# Side-chain swaps in a minibinder for an HTH cro/C1-type domain

The surface this binder covers is a stretch of helix, the loop that follows it and parts of the neighbouring helices. Small nonpolar side chains and exposed backbone lie there among positively charged arginines. The patch belongs to the target, an HTH cro/C1-type domain-containing protein, and the binder is a helical miniprotein of 80 residues.

Target sequence: MAMKNSIRVQRAIKNITQAELASLVNVSRQTINTMESGKYIPSTVLSLKIAAIFGVSVEQVFELEEGD

Starting binder: SNDDDEPATDEADYIMDRLDIAIINMVQTGNGRAEVLRMISEIDLSKLTKRQQRKVRKYHYYALANTPASYRRLLKMALQ

The two are predicted to dock like this:
């Protein structure tokens, strides 16, 4: 499963921790951690919620990898 | 997974997450080196895994070097 993301960069811009992002979108901190490492592909709804928190489009946060 | 890897506690992950964010912000803004160095000096390394301790020592080394090359390395490490 191949999806790149810039969640950690976006969190640094907003100065929020994994735990704070997790709380804002109602998932566990570990879910955010595995998502940041690329091991977990979020649902469409969760992806849109995360992008909304950062104030950017979902495509600015999540990108399909080469060969898709 | 590697059987020799020590699982991190929530506290250790929290410490590292805050440090990673501080590093990213320092590299991107050019400010906050003193804060990063202070954060590192205050970390109780015994709370971290061996892998995390190694990352903190590298952060310290490259932040002290304070060169464009060290900042590129710091950013790469913080995003991994």
């Amino acid at each position: 499963m191949a999806m790149k993301n810039s969640i950690r960069v976006q969190r640094a811009i907003k100065n929020i921790t994994q735990a704070e992002l997790a709380s804002l979108v109602n998932v566990s901190r570990q879910t955010i951690n595995t998502m940041e490492s690329g091991k977990y592909i979020p649902s469409t709804v969760l992806s849109l919620k995360i992008a909304a928190i950062f104030g950017v489009s979902v495509e600015q946060v999540f990108e399909l990898e080469e060969g898709d | 997974s590697n059987d020799d890897d020590e699982p991190a506690t929530d506290e250790a992950d929290y410490i590292m997450d805050r440090l990673d964010i501080a590093i990213i912000n320092m590299v991107q803004t050019g400010n906050g080196r003193a804060e990063v160095l202070r954060m590192i000096s205050e970390i109780d390394l015994s709370k971290l895994t061996k892998r995390q301790q190694r990352k903190v020592r590298k952060y310290h080394y490259y932040a002290l070097a304070n060169t464009p090359a060290s900042y590129r390395r710091l950013l790469k490490m913080a995003l991994q």

In the starting model, the binder's first helix supplies most of the interface. Its D10 and D13 pair with target R29, D17 pairs with target R11, and I21, I24 and N25 gather around target A12. At the far end of the binder chain, A78, L79 and Q80 meet target R8 and V9.

Every structure and every change in binding described here is a computed prediction, with no measurement behind it. Each variant is built on, and compared with, the best design so far, called the template.

1. Q: If N25->R goes into the binder, is the complex more or less stable? A: More stable, the prediction says. On the first helix, N25 rests against target A12 and hydrogen bonds to its backbone. Arginine keeps both interactions and also reaches N15 in the target's loop, while binder I21 picks up contact with target R11. The longer side chain probably helps by covering more surface without giving up the hydrogen bond. This variant becomes the template.

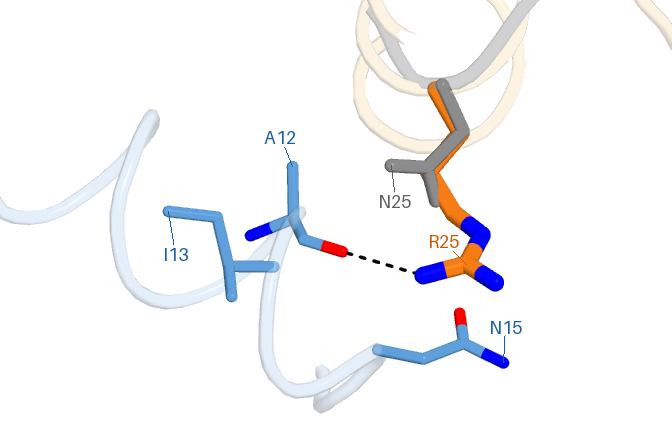
N25->R, with the old side chain in gray, the new one in orange and target A12, I13 and N15 in blue. In every panel, a dashed line is a polar contact in that particular model; only those that persist from model to model count as bonds in the text.

2. Q: True or false: D17->Q with I21->M makes a weaker binder. A: True, it is predicted to be far weaker. In the template, D17 forms a salt bridge with target R11 and a hydrogen bond to the backbone of target Q18. One helical turn along, I21 lies against target R11 and A12. The variant has no reliable bound arrangement to inspect. Losing the negative charge could be responsible, as could replacing a branched side chain with a flexible one. The template stays.

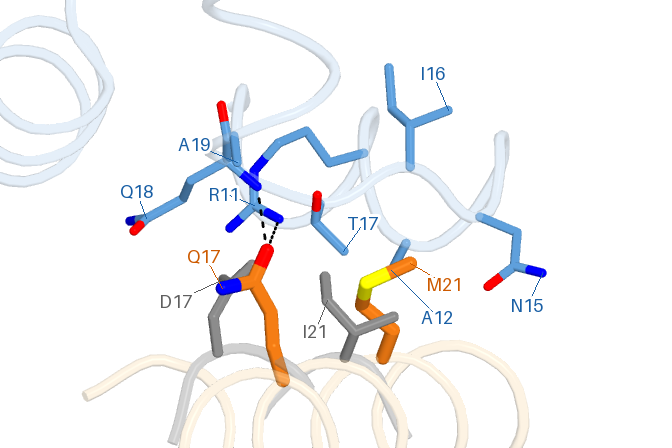
D17->Q and I21->M beside target R11, A12 and the stretch from N15 to A19.

3. Q: How does D13->V with R25->L look for binding? A: Poor; predicted binding deteriorates. Valine still touches target R29 but cannot form aspartate's salt bridge, and binder D10 loses its own bridge to that arginine. Leucine only grazes target A12 and I13, without R25's backbone hydrogen bond or its reach to target N15. New packing appears around target T17, while binder I21 and L79 lose touch with target R11 and V9, respectively. The lost polar interactions plausibly outweigh the gains, and neither swap is kept.

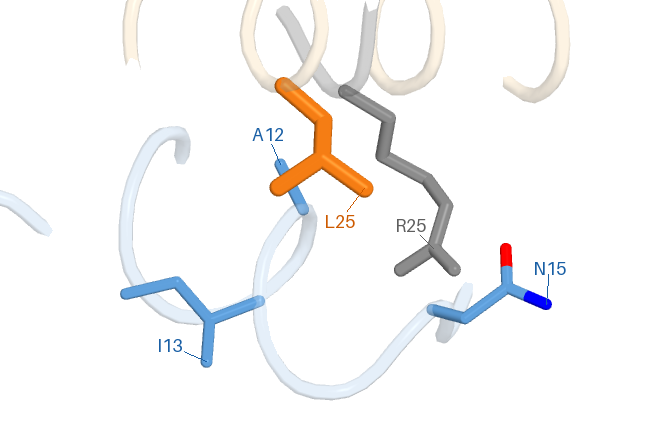
R25->L next to target A12, I13 and N15.

4. Q: Is it correct to say that the variant with D13->E and D17->E outperforms the template? A: Incorrect; it is predicted to underperform by a wide margin. Both swaps preserve the negative charges that pair with target R29 and R11, yet the binder can no longer be placed with confidence. Charge alone therefore seems insufficient. Glutamate is one carbon longer, which may spoil the geometry that lets D17 reach both target R11 and the backbone of target Q18, although a cost at position 13 cannot be excluded. The template is unchanged.

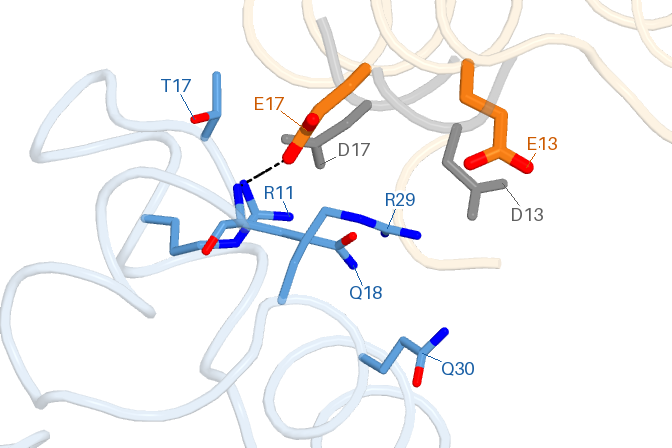
D13->E and D17->E with target R11, T17, Q18, R29 and Q30.

5. Q: What do you predict for complex formation with D17->L and L79->I? A: It is predicted to be strongly disfavoured. Leucine can make neither the salt bridge nor the hydrogen bond of D17. On the fourth helix, isoleucine changes the branching of a side chain that leans on target V9. The polar loss looks the likelier cause, but the swaps come together and yield no trustworthy structure of the complex. Both are dropped.

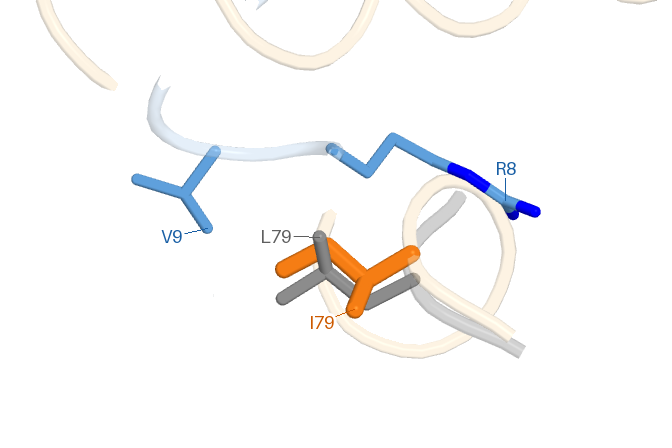
L79->I near target R8 and V9, with the variant laid onto the template's pose.

6. Q: With D13->Y in the binder, is the complex more or less stable? A: About equally stable in the model. D13 both lies against target R29 and forms a salt bridge with it, whereas tyrosine keeps only the packing. An aromatic ring can sit favourably against an arginine, which may make up for the missing charge pair. With no clear gain, the template keeps D13.

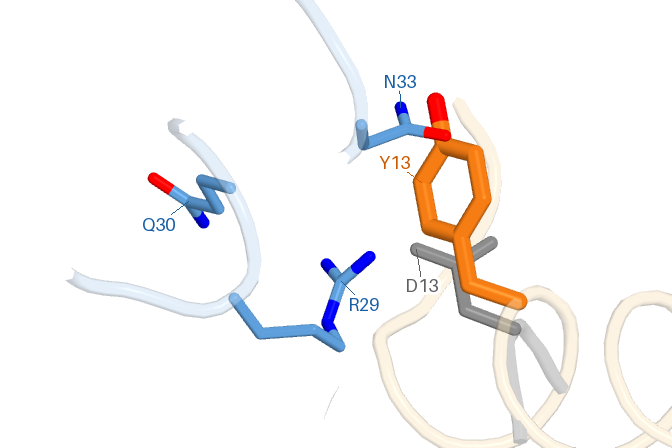
D13->Y alongside target R29, Q30 and N33.

7. Q: True or false: D17->P with R25->K weakens binding. A: True, the expected binding is much weaker, and no dependable docking emerges. Proline removes the carboxylate that engages target R11 and Q18, and it tends to disrupt a helix. Lysine retains the charge of R25 but lacks its broad guanidinium group, so it may fit differently against target A12 and N15. Either swap could contribute, and the template stands.

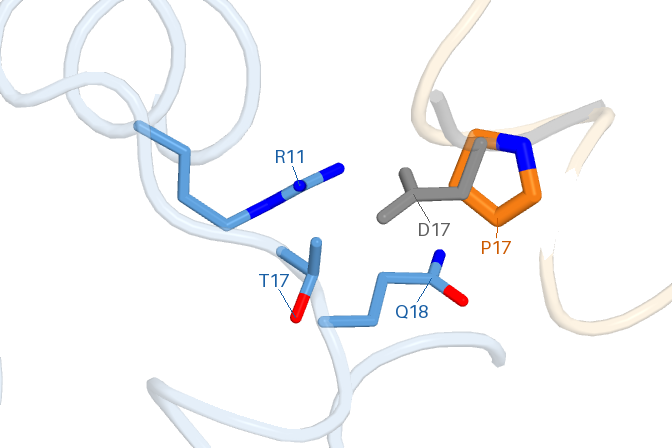
D17->P by target R11, T17 and Q18, with the variant superimposed on the template's pose.

8. Q: How does I21->W with A78->Q look for binding? A: Very poor; modelled binding deteriorates sharply. A78 hydrogen bonds to target R8 through its own backbone, which glutamine could in principle also do. I21 uses its side chain to fit against target R11 and A12, where tryptophan may be too bulky. That remains an inference, since the variant's position on the target is uncertain. Neither swap carries forward.

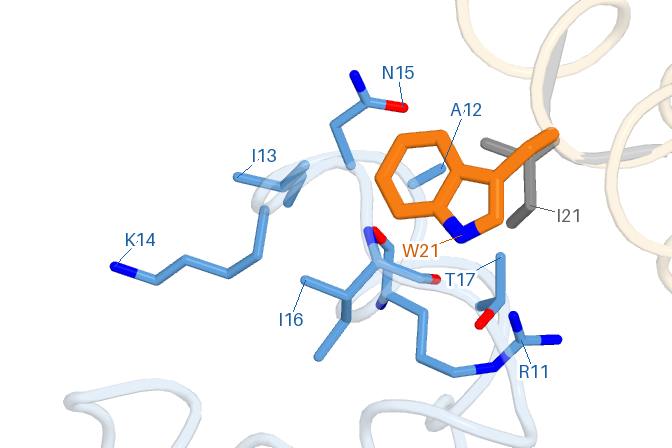
I21->W and target residues R11 through T17, with the variant placed in the template's pose.

9. Q: Is it correct that L79->Q with Q80->A outperforms the template? A: Incorrect; it underperforms in the prediction. At the binder's tail, Q79 still touches target V9, and A80 retains the hydrogen bond from its backbone to target R8. The contacts therefore do not explain the decline. One possibility is that polar glutamine is a poorer partner than leucine for a nonpolar valine. The template remains as it is.

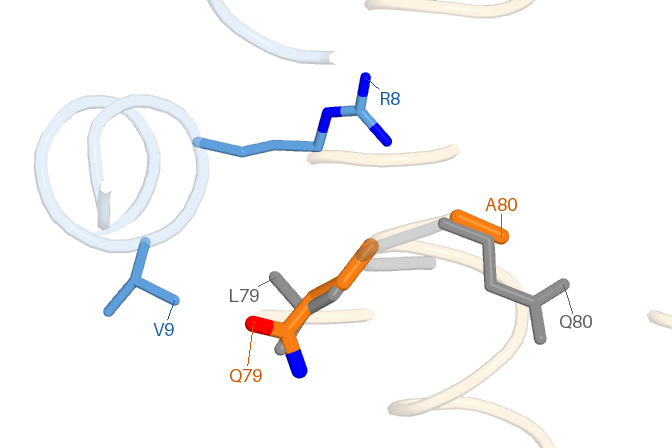
L79->Q and Q80->A beside target R8 and V9.

10. Q: What do you predict for complex formation with I21->Y? A: It is predicted to be heavily disfavoured. Because this swap comes alone, the loss can be assigned to position 21. Isoleucine nestles against target R11 and A12, while the tyrosine variant finds no convincing placement. A long ring with a polar tip probably cannot fit where the first helix approaches the target so closely. I21 stays.

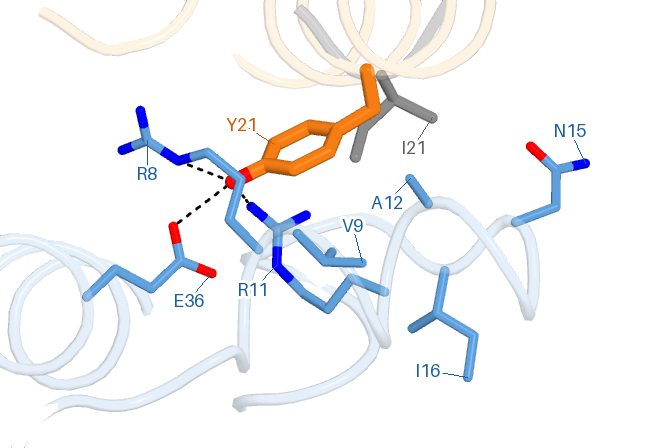
I21->Y among target residues including R8, R11, A12, N15 and I16.

11. Q: If D13->Y and Q28->L go in together, is the complex more or less stable? A: More stable, as computed. Y13 again trades the salt bridge with target R29 for packing alone. Further along the first helix, Q28 skims target V9, A12 and I13, and leucine brushes only the last of these. Elsewhere, binder D17 gains contact with target T17, and R25 adds a hydrogen bond to the backbone of target I13. Since D13->Y alone is about neutral on this template, Q28->L appears to make the difference, by itself or together with Y13. Its slight contact suggests an indirect effect, perhaps on how the helix settles. Both swaps enter the template.

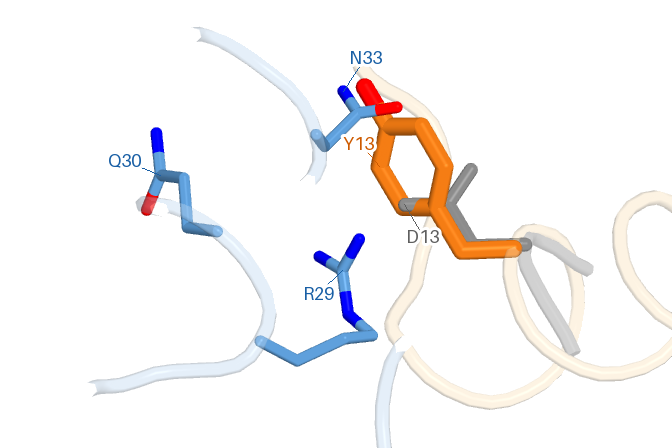
D13->Y shown with target R29, Q30 and N33.

12. Q: True or false: D10->E with R54->S makes a weaker binder. A: False, it is predicted to be stronger. On the first helix, E10 forms a salt bridge with target R29, just as D10 does. Position 54, on the third helix, has no lasting contact with the target before or after, so the contacts offer no clear explanation. Glutamate might reach its partner more comfortably, or shedding a positive charge might suit this arginine-rich surface. The pair is carried forward, with neither swap credited alone.

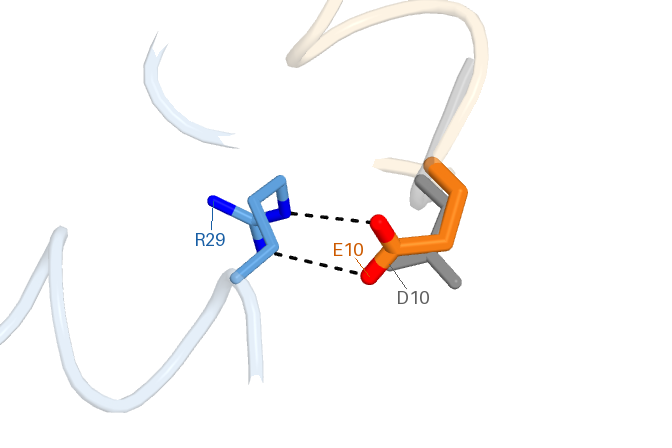
D10->E next to target R29.

13. Q: How does A78->E with L79->Y look for binding? A: Poor; computed binding declines. E78 replaces a backbone hydrogen bond to target R8 with packing and a salt bridge. L79 touches target R8 and V9 in the current template, whereas Y79 meets target S6 and V9. The binder also shifts, bringing Y13 against target N33, D20 against target R8 and I24 against target V9, while I21 parts from target R11. The new contacts may not repay the disturbance to the first helix's fit. The template is retained.

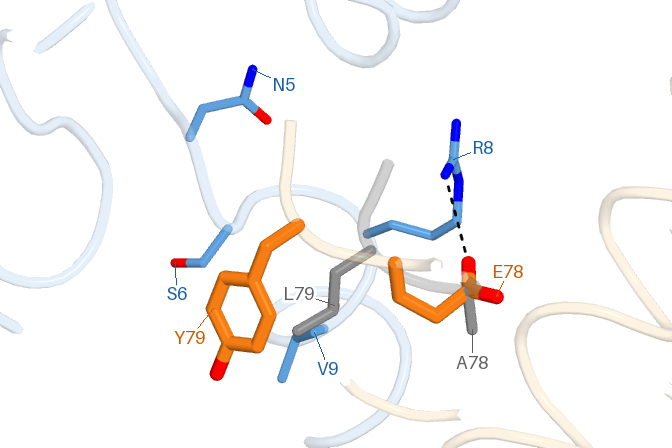
A78->E and L79->Y near target N5, S6, R8 and V9, with the old binder laid onto the new pose.

14. Q: Is it correct that I21->Y with Q80->W outperforms the template? A: Incorrect; its predicted binding falls far short, and its placement is unresolved. Q80, the binder's terminal residue, makes only glancing contact with target R8 in this template. I21 sits against target R11 and A12, and tyrosine there is enough to cause a large loss in variant 10. The same crowding probably applies here, with no sign of rescue by tryptophan. Both swaps are set aside.

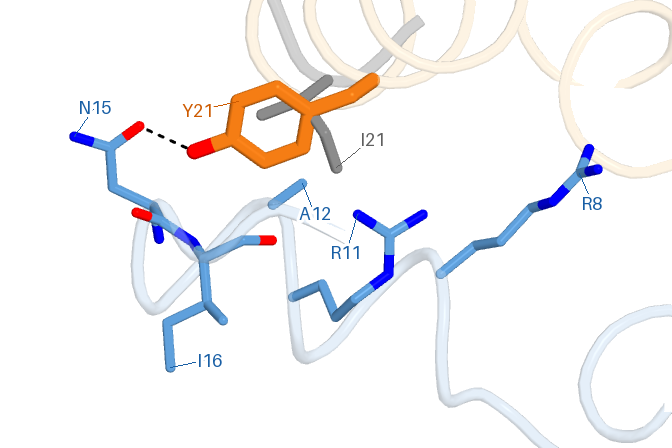
I21->Y with target R8, R11, A12, N15 and I16.

15. Q: What do you predict for complex formation with D17->E and R25->I? A: It is expected to be strongly disfavoured. D17 now rests on target T17 and Q18 while keeping its salt bridge and hydrogen bond, and R25 bonds to the backbone of target A12 and I13. Glutamate may overshoot the first site, and isoleucine's side chain cannot hydrogen bond at the second. No reliable complex emerges, and the two effects cannot be separated. The template holds.

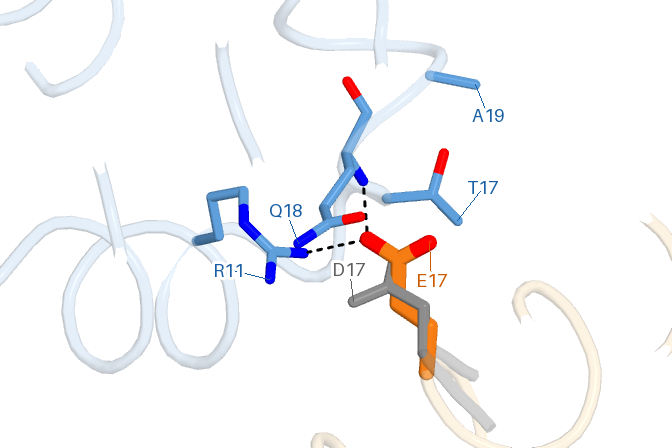
D17->E beside target R11, T17, Q18 and A19.

16. Q: If D17->L and I24->W go into the binder, is the complex more or less stable? A: Far less stable, according to the prediction. Leucine removes the charged partner of target R11 and the hydrogen bond to target Q18. Tryptophan adds considerable bulk where I24 lies against target R8 and A12. Lost polar bonding and crowding are both plausible causes, though the bound structure is too uncertain to show either. Neither swap is adopted.

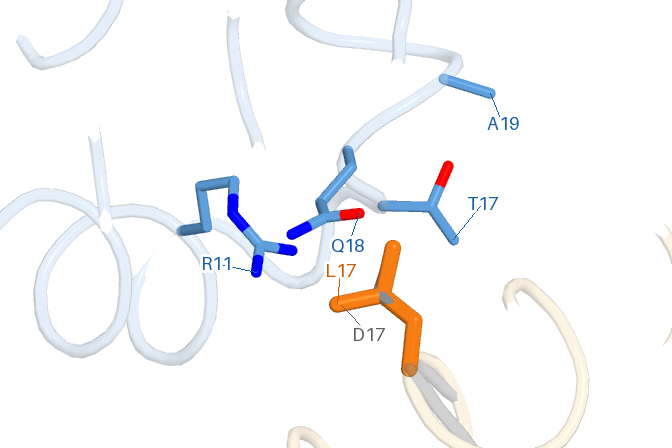
D17->L near target R11, T17, Q18 and A19, with the variant overlaid on the template's pose.

The best design overall is variant 12, which is predicted to bind far better than the start. It carries D10->E, D13->Y, N25->R, Q28->L and R54->S.

Final binder: SNDDDEPATEEAYYIMDRLDIAIIRMVLTGNGRAEVLRMISEIDLSKLTKRQQSKVRKYHYYALANTPASYRRLLKMALQ

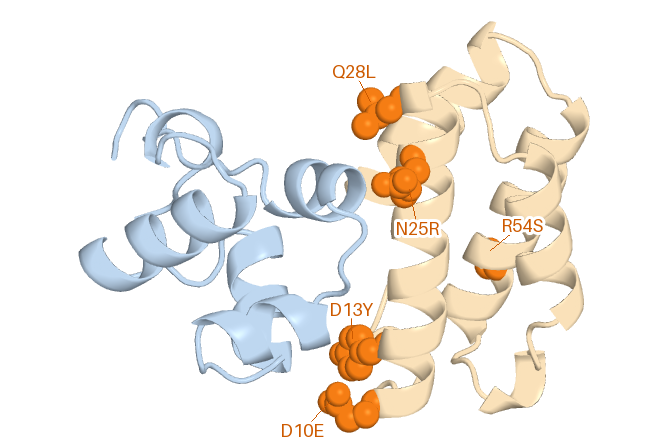
The whole final complex, with the target in pale blue, the binder in pale orange and the side chains that differ from the start as orange spheres.

What does this target want from a binder? The predictions favour a helix with compact nonpolar side chains over target A12, flanked by polar ones that reach arginines and exposed backbone. At the centre are binder I21 and I24, with the evidence clearest for I21. On one side, aspartate at 17 links target R11 to the backbone of target Q18. Every variant that replaces it fares far worse, although each also carries a second swap. On the other side, arginine at 25 bonds to the target's backbone and extends to its N15.

The edges appear more tolerant. Target R29 pairs with an acid at binder position 10 and accepts either aspartate or tyrosine at 13. In the final model, target R8 is met by binder D20 and the backbone of A78, though binder K55 leaves a like charge nearby, and L79 covers target V9. Binder L28 and S54 are favoured in the combinations tried. The predictions argue against large aromatics at 21 and, less directly, against bulk at 24, any replacement of D17, nonpolar side chains at 25 and trading away the leucine at 79.